Biochemist: Which surface does this minibinder cover? Its target is an ANR family transcriptional regulator from Morganellaceae.

Target sequence: MSVWVTVTSISLFLLILQEFDMSFIHYATTASIAERKGLFIEAHRNWLDAIRFARKEVNRKWAEGRADFCLKSSGGHRVQVNRQAV

Starting binder, 67 residues: DDEEEEEDLTEEDREMQRILRRMIKKILRRLGIPASEEEIRQFVRIIHRLKKAYMRALRGGDAAALQ

A model of the two together, with the target as the first chain:
Amino acid sequence: MSVWVTVTSISLFLLILQEFDMSFIHYATTASIAERKGLFIEAHRNWLDAIRFARKEVNRKWAEGRADFCLKSSGGHRVQVNRQAV
Amino acid sequence: DDEEEEEDLTEEDREMQRILRRMIKKILRRLGIPASEEEIRQFVRIIHRLKKAYMRALRGGDAAALQ
């Protein structure tokens, strides 16, 4: 392991703190855990909450994408015909 | 069972590391910094420890651990 990795890790941590609100991290982690358990409605709600605390547009778009995925995974839109393989 | 093969990770810890890896990769891409998978894995481990220490200090209401 190089000194580069250590210095970069500290810098990345500071950037994470600056770019992500702690509430955002909390809701995103809770949503991810619920997702892994298959609790997609709960995951969706937590991703929506994460969106509210996203300080940067890139983070909001990420959480929106996960919220949409969880909504689809709750069984509402699995057979979408846009690609039409139905 | 030995003491720890490589840092016992709970399910919550694994999920936190997955989230941190995603955040780290987004930042590295923005900065234009190439990193190998091994380097990213090391970033995640170090940053996860830093986050735990940071959260512990916030939860205890004591900022000394942030130094």

Structural biologist: It covers a largely hydrophobic helical surface that includes target Leu12, Phe13, Ile16 and Phe20, with polar Ser9 alongside. The binder's first two helices lie against it, and salt bridges reach target Glu19 and Arg36. All the structures and binding effects we discuss come from calculation, not experiment.

Biochemist: What happens when the binder takes Met23Asp, Lys26Met and Ile47Met together?

Structural biologist: A large predicted loss, with no reliable pose. Binder Met23 normally rests against target Ile16, Phe20 and Ile25, and binder Ile47 against target Ser9, Leu12, Phe13 and Ile16, while binder Lys26 hardly participates. Placing aspartate among hydrophobic groups is a plausible cause, but the three mutations aren't separated.

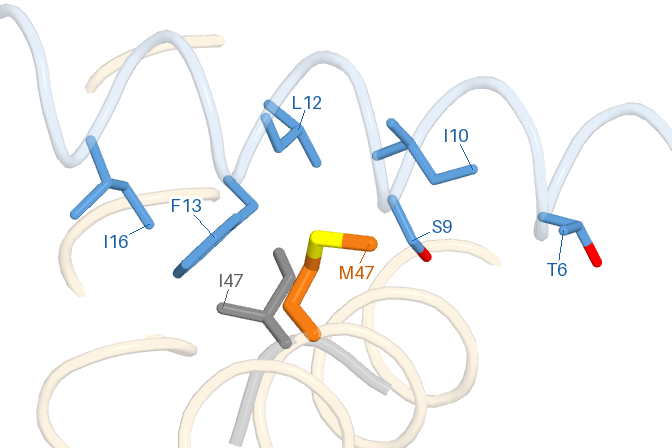
Ile47Met near target Ser9, Leu12, Phe13 and Ile16, with the old side chain gray, the new one orange and target residues blue. Each close-up shows one of several predicted models, with close polar atoms joined by dashes; a bond that most other predictions lack is treated as absent in the text.

Biochemist: And Ile47Asn alone, on the starting sequence?

Structural biologist: That is expected to help, and it becomes the parent sequence. The pose shifts, and this helix 2 residue now hydrogen-bonds to the backbone of target Ser9 and Phe13 while still touching Phe13 and Ile16. A neutral amide can probably afford such greasy surroundings because it finds backbone partners.

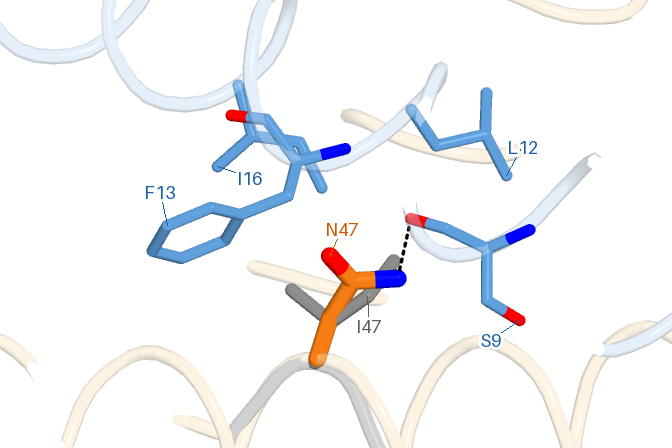
Ile47Asn with target Ser9, Leu12, Phe13 and Ile16.

Biochemist: What about adding Glu15Ala and Phe43Ile?

Structural biologist: Computed binding stays about level, so neither is kept. Binder position 15 loses its salt bridge to target Arg52. Binder Phe43 spans target Trp4, Val5, Thr8 and Leu12, whereas isoleucine meets only Ser9. The contacts don't explain why those losses cost so little.

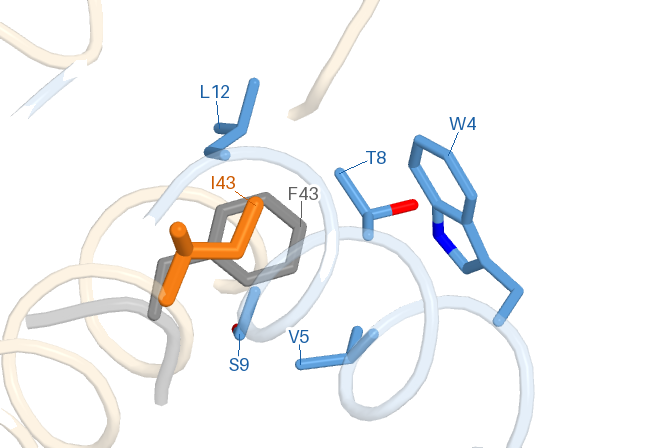
Phe43Ile with target Trp4, Val5, Thr8, Ser9 and Leu12.

Biochemist: How does Glu15Ala do by itself?

Structural biologist: The predicted effect is neutral, and the parent sequence stands. Alanine on helix 1 only grazes target Arg52, suggesting that the salt bridge adds little, as is common where water competes for the charges.

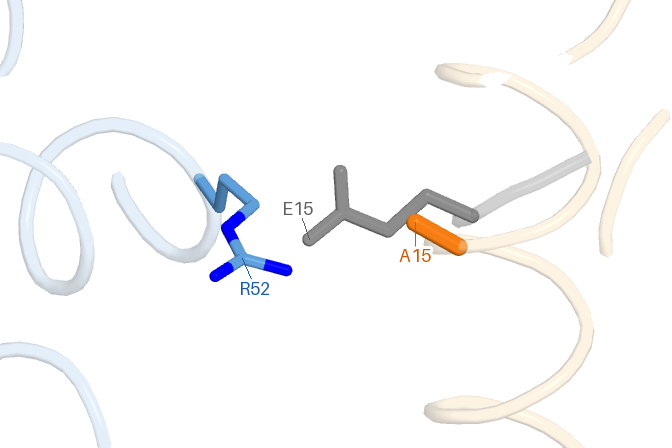
Glu15Ala with target Arg52.

Biochemist: What does Asn47Asp do?

Structural biologist: The calculation strongly disfavors it and cannot place the binder with confidence. Aspartate has nearly asparagine's shape, but it cannot donate hydrogen bonds to the target backbone at Ser9 and Phe13. It probably also leaves a charge poorly solvated.

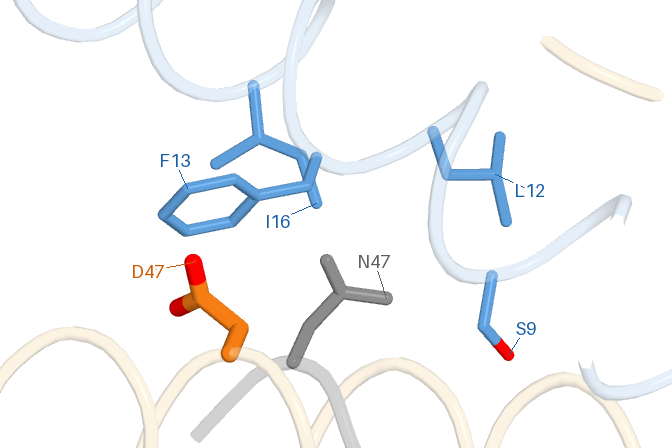
Asn47Asp with target Ser9, Leu12, Phe13 and Ile16.

Biochemist: Suppose a round combines Ile19Val, Asn47Thr and Lys51Tyr.

Structural biologist: There is no clear predicted change, and none carries forward. Binder position 19 still touches target Phe53, and position 51 still touches target Phe20. Threonine lies against target Ser9, Phe13 and Ile16 without the backbone hydrogen bonds. New contacts from binder Met23 to target Ile16 and binder Leu50 to target Ile10 may compensate.

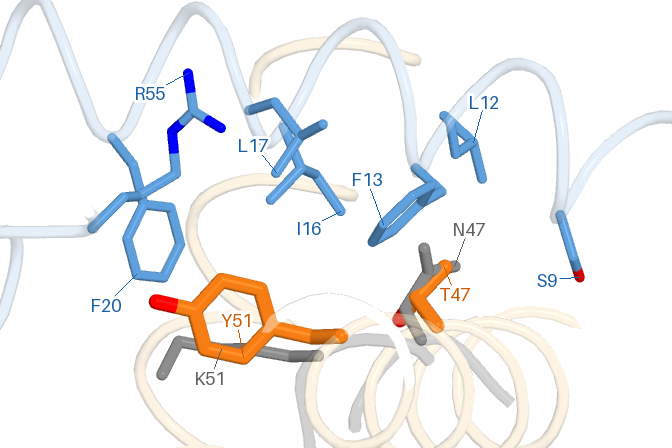
Asn47Thr and Lys51Tyr with target Ser9, Phe13, Ile16 and Phe20.

Biochemist: And Glu39Asn, on helix 2?

Structural biologist: Computed binding goes down sharply. Binder Glu39 leans on target Trp4, and the variant has no dependable pose. Asparagine is shorter, uncharged and less suited to a helix, any of which might matter, but that one contact hardly explains so large an effect.

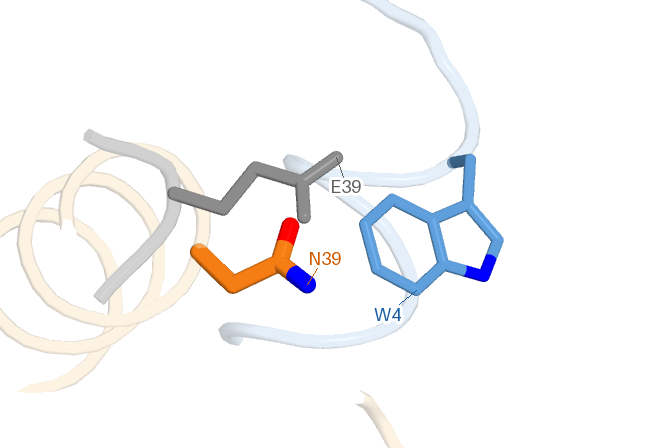
Glu39Asn with target Trp4.

Biochemist: What comes of Leu20Ala with Phe43Arg?

Structural biologist: The pair is expected to hurt. Alanine scarcely reaches target Ile16, which the leucine covers. Arginine keeps contact with target Val5 and Leu12 and hydrogen-bonds to Thr8 and Ser9, but the binder loses its contacts with target Trp4 and a salt bridge to target Glu19. The new bonds apparently don't repay the combined losses.

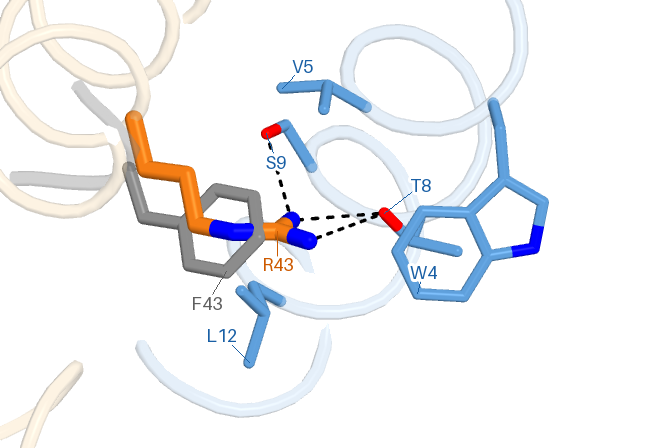
Phe43Arg with target Trp4, Val5, Thr8, Ser9 and Leu12.

Biochemist: What about Asn47Thr on its own?

Structural biologist: It gives a predicted loss. The pose shifts, both backbone hydrogen bonds disappear, and threonine touches only target Phe13. That supports a specific role for the amide, and suggests that the accompanying mutations offset threonine's cost in the earlier combination.

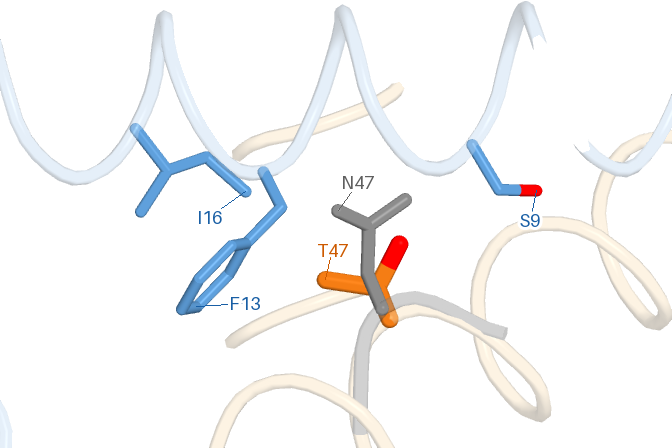
Asn47Thr with target Ser9, Phe13 and Ile16.

Biochemist: How do Leu20Ile and Pro34Met fare?

Structural biologist: Their predicted effect is negative. Binder position 20 loses its contact with target Ile16, and loop position 34 no longer brushes target Trp4. Isoleucine's different branching may fit poorly, or removing proline may loosen the loop; this round can't distinguish them.

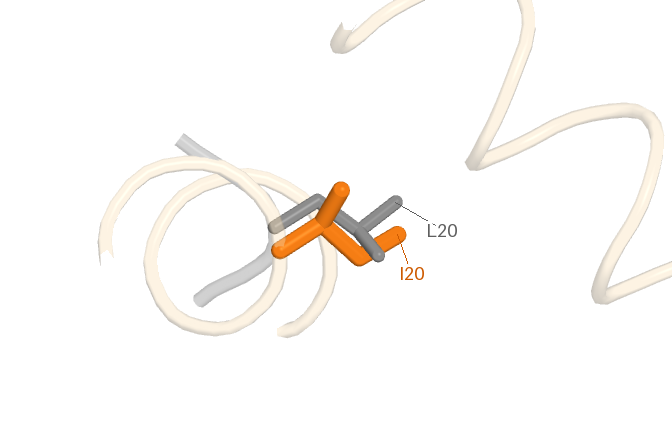
Leu20Ile in the binder.

Biochemist: And Leu50Ile?

Structural biologist: The calculation is essentially indifferent, so leucine stays. Either side chain reaches target Phe13 from helix 2. Binder Asn47 loses its hydrogen bond to that residue, perhaps balanced by added packing elsewhere, such as binder Leu20 against target Phe20.

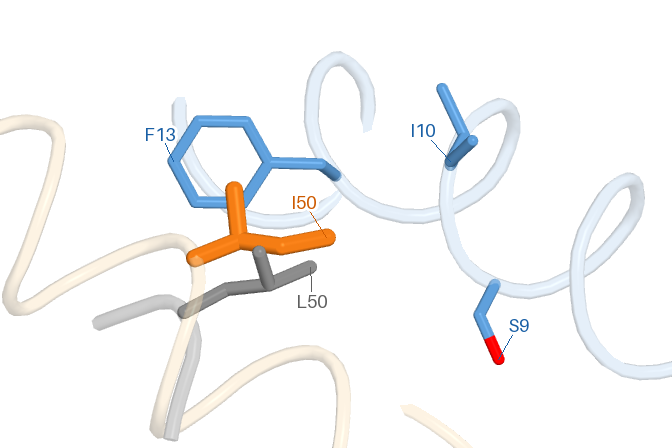
Leu50Ile with target Ser9, Ile10 and Phe13.

Biochemist: What follows from Ile24Glu with Leu66Ala?

Structural biologist: They are expected to hurt badly, and no trustworthy pose emerges. Binder Ile24 nestles against target Leu12 and Ile16, whereas binder Leu66, on helix 3, only skims target Lys61. A charge in the hydrophobic patch is the likelier cause, though it isn't isolated.

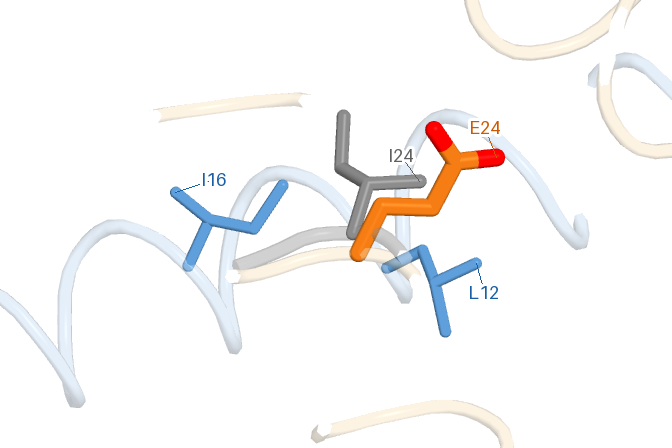
Ile24Glu with target Leu12 and Ile16.

Biochemist: What about Gln17Met and Leu58Val?

Structural biologist: Computed binding goes up, and both join the parent sequence. Binder position 17 has no persistent target contact before or after, and position 58 only grazes target Arg55 either way. Elsewhere, binder Leu20 gains contact with target Phe20, and binder Ile27 with target Glu19. The benefit may be indirect, since the mutated residues' own contacts don't explain it.

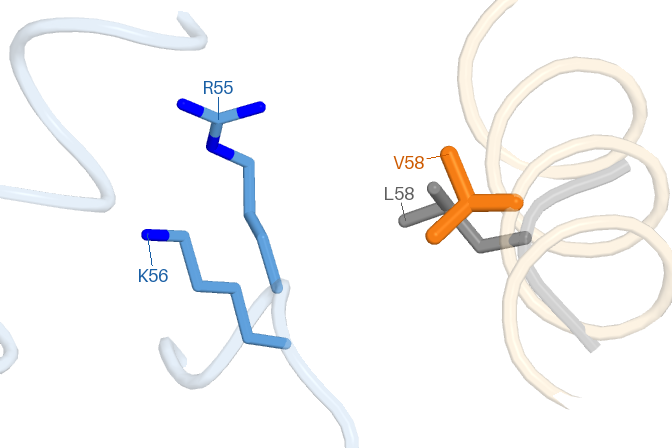
Leu58Val with target Arg55 and Lys56.

Biochemist: How does that parent sequence respond to Ile46Val and Leu50Phe?

Structural biologist: With a large predicted loss and no reliable placement. Binder Ile46 sits against target Ser9, and binder Leu50 against target Phe13, the same residues that binder Asn47 bonds to. Shrinking one side chain while enlarging the other may spoil that local fit.

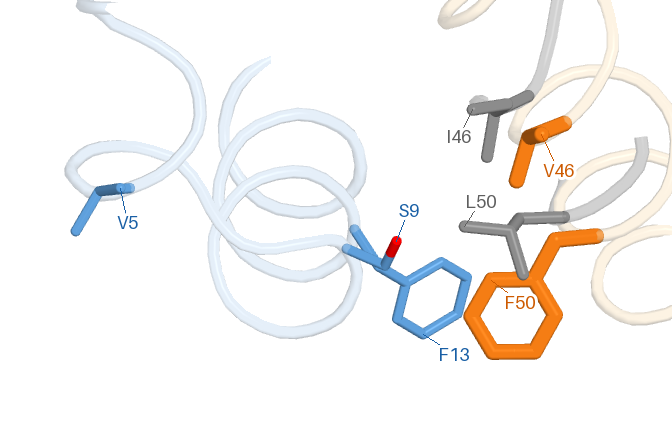
Leu50Phe and Ile46Val with target Val5, Ser9 and Phe13.

Biochemist: And Phe43Asn?

Structural biologist: It is heavily disfavored by the calculation. The ring covers target Val5, Thr8 and Leu12; asparagine keeps only Leu12 and adds a hydrogen bond to target Ser9. Meanwhile, binder Asn47 loses its own bond to that serine, and binder Ile24 leaves target Leu12. Since isoleucine is tolerated at 43 in an earlier round, hydrophobic bulk seems more important than aromaticity.

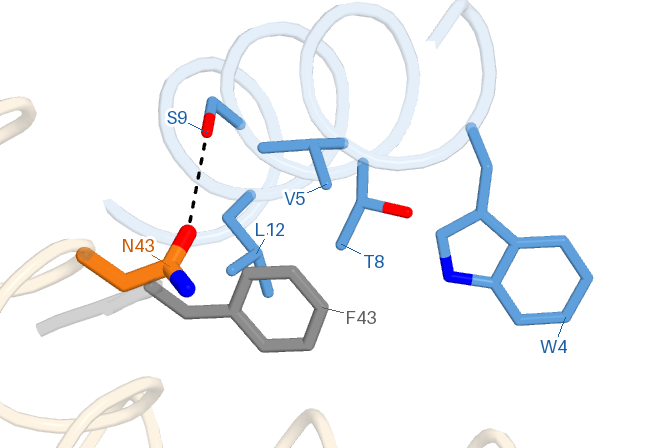
Phe43Asn with target Val5, Thr8, Ser9 and Leu12.

Biochemist: What do Leu20Phe and Ile24Leu do?

Structural biologist: The predicted effect is strongly negative, leaving the pose uncertain. In the parent sequence, these helix 1 residues share target Ile16, with position 20 also reaching target Phe20 and position 24 target Leu12. Both replacements are hydrophobic, so size and shape presumably matter here too.

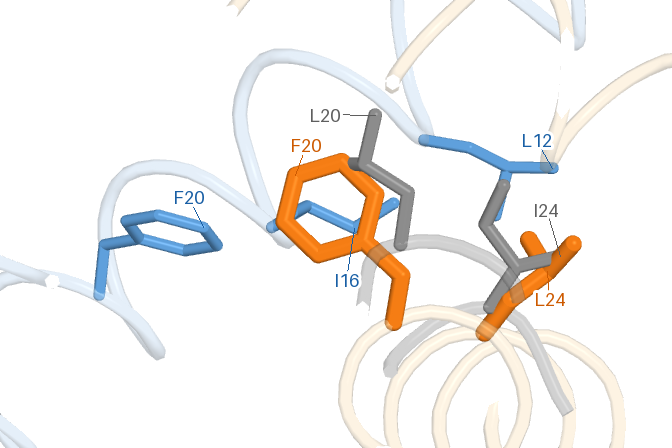
Ile24Leu and Leu20Phe with target Leu12, Ile16 and Phe20.

Biochemist: What about Met23Tyr with Ile27Arg?

Structural biologist: Computed binding goes far down, without a convincing pose. Binder Met23 touches target Glu19, Phe20 and Phe53, while binder Ile27 touches target Leu12, Leu15, Ile16 and Glu19. Arginine could in principle pair with that glutamate, but its other neighbors would be hydrophobic, and tyrosine is less adaptable than methionine. Either mutation could be responsible.

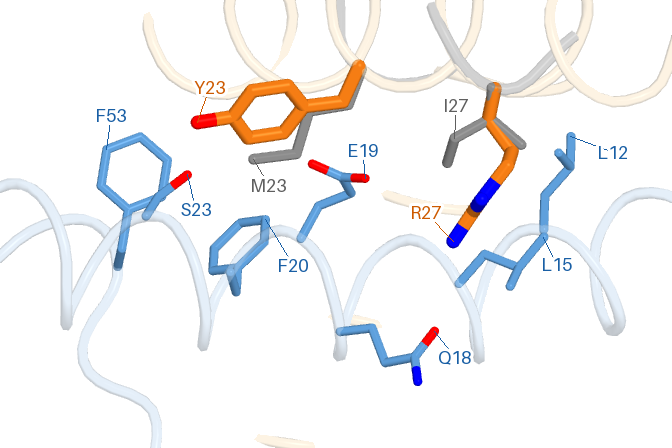
Met23Tyr and Ile27Arg with target Leu12, Leu15, Glu19, Phe20 and Phe53.

Biochemist: And Glu12Ala, Ile27Leu and Arg59Lys?

Structural biologist: They bring a predicted gain, and all are kept. The pose shifts, with binder Leu27 holding target Leu12 and Ile16 but releasing Leu15 and Glu19. Binder Ala12 lightly meets target Thr30 and Ile33, where glutamate has no lasting contact, and binder position 59 moves from brushing target Glu57 to brushing His26 and Tyr27. The binder's unchanged Glu11 now lies against target Ile33 and forms salt bridges with target Arg36 and Lys37. That may contribute, but no single mutation can take the credit.

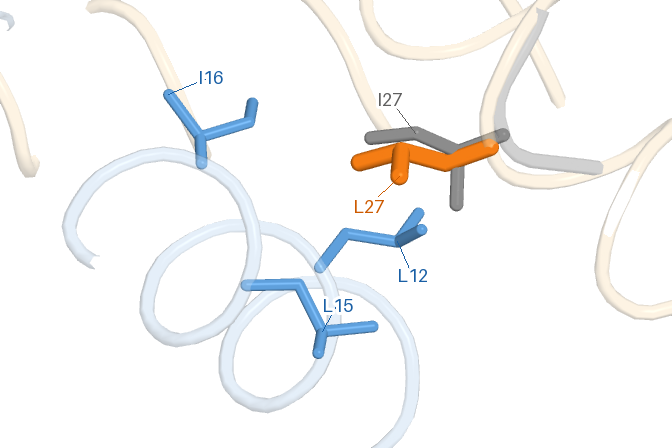
Ile27Leu with target Leu12, Leu15 and Ile16.

Biochemist: Which design comes out best overall?

Structural biologist: The one carrying Glu12Ala, Gln17Met, Ile27Leu, Ile47Asn, Leu58Val and Arg59Lys. It shows a large predicted gain over the start, and its interface is modelled with confidence.

Its sequence: DDEEEEEDLTEADREMMRILRRMIKKLLRRLGIPASEEEIRQFVRINHRLKKAYMRAVKGGDAAALQ

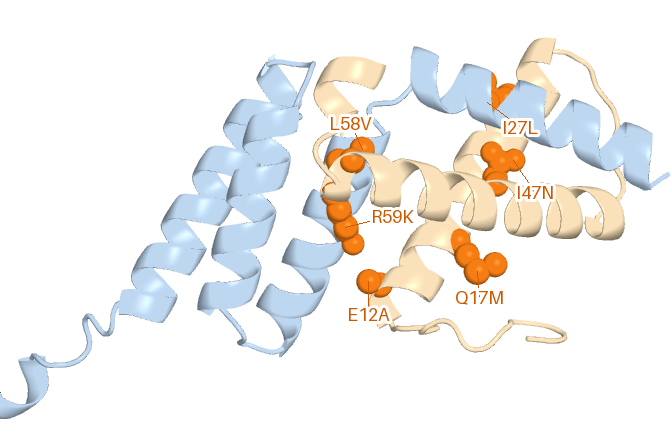
The whole final complex, with the target pale blue, the binder pale orange and side chains that differ from the start as orange spheres.

Biochemist: So what does this target want from a binder?

Structural biologist: The predictions favor a fitted hydrophobic face around one neutral polar residue. That residue is binder Asn47, bonded to the target backbone at Ser9 and Phe13, and it is the only mutation favored on its own. Beside it, they favor a bulky hydrophobic group at binder position 43 for the target's Trp4 to Leu12 stretch, and leucine or isoleucine at 50 against target Phe13. On helix 1, binder Met23, Ile24, Leu27 and Leu28 cover target Leu12, Ile16 and Phe20. Charges suit the edges, where binder Glu11 pairs with target Arg36 and Lys37, and binder Arg30 with target Glu19.

The calculation also favors keeping binder Glu39 over asparagine, and avoiding aspartate or an unaccompanied threonine at 47 and asparagine at 43. Less certainly, because the mutations come in combinations, it disfavors replacing binder Leu20, putting phenylalanine at 50, or introducing charge at 23, 24, 27 or 43.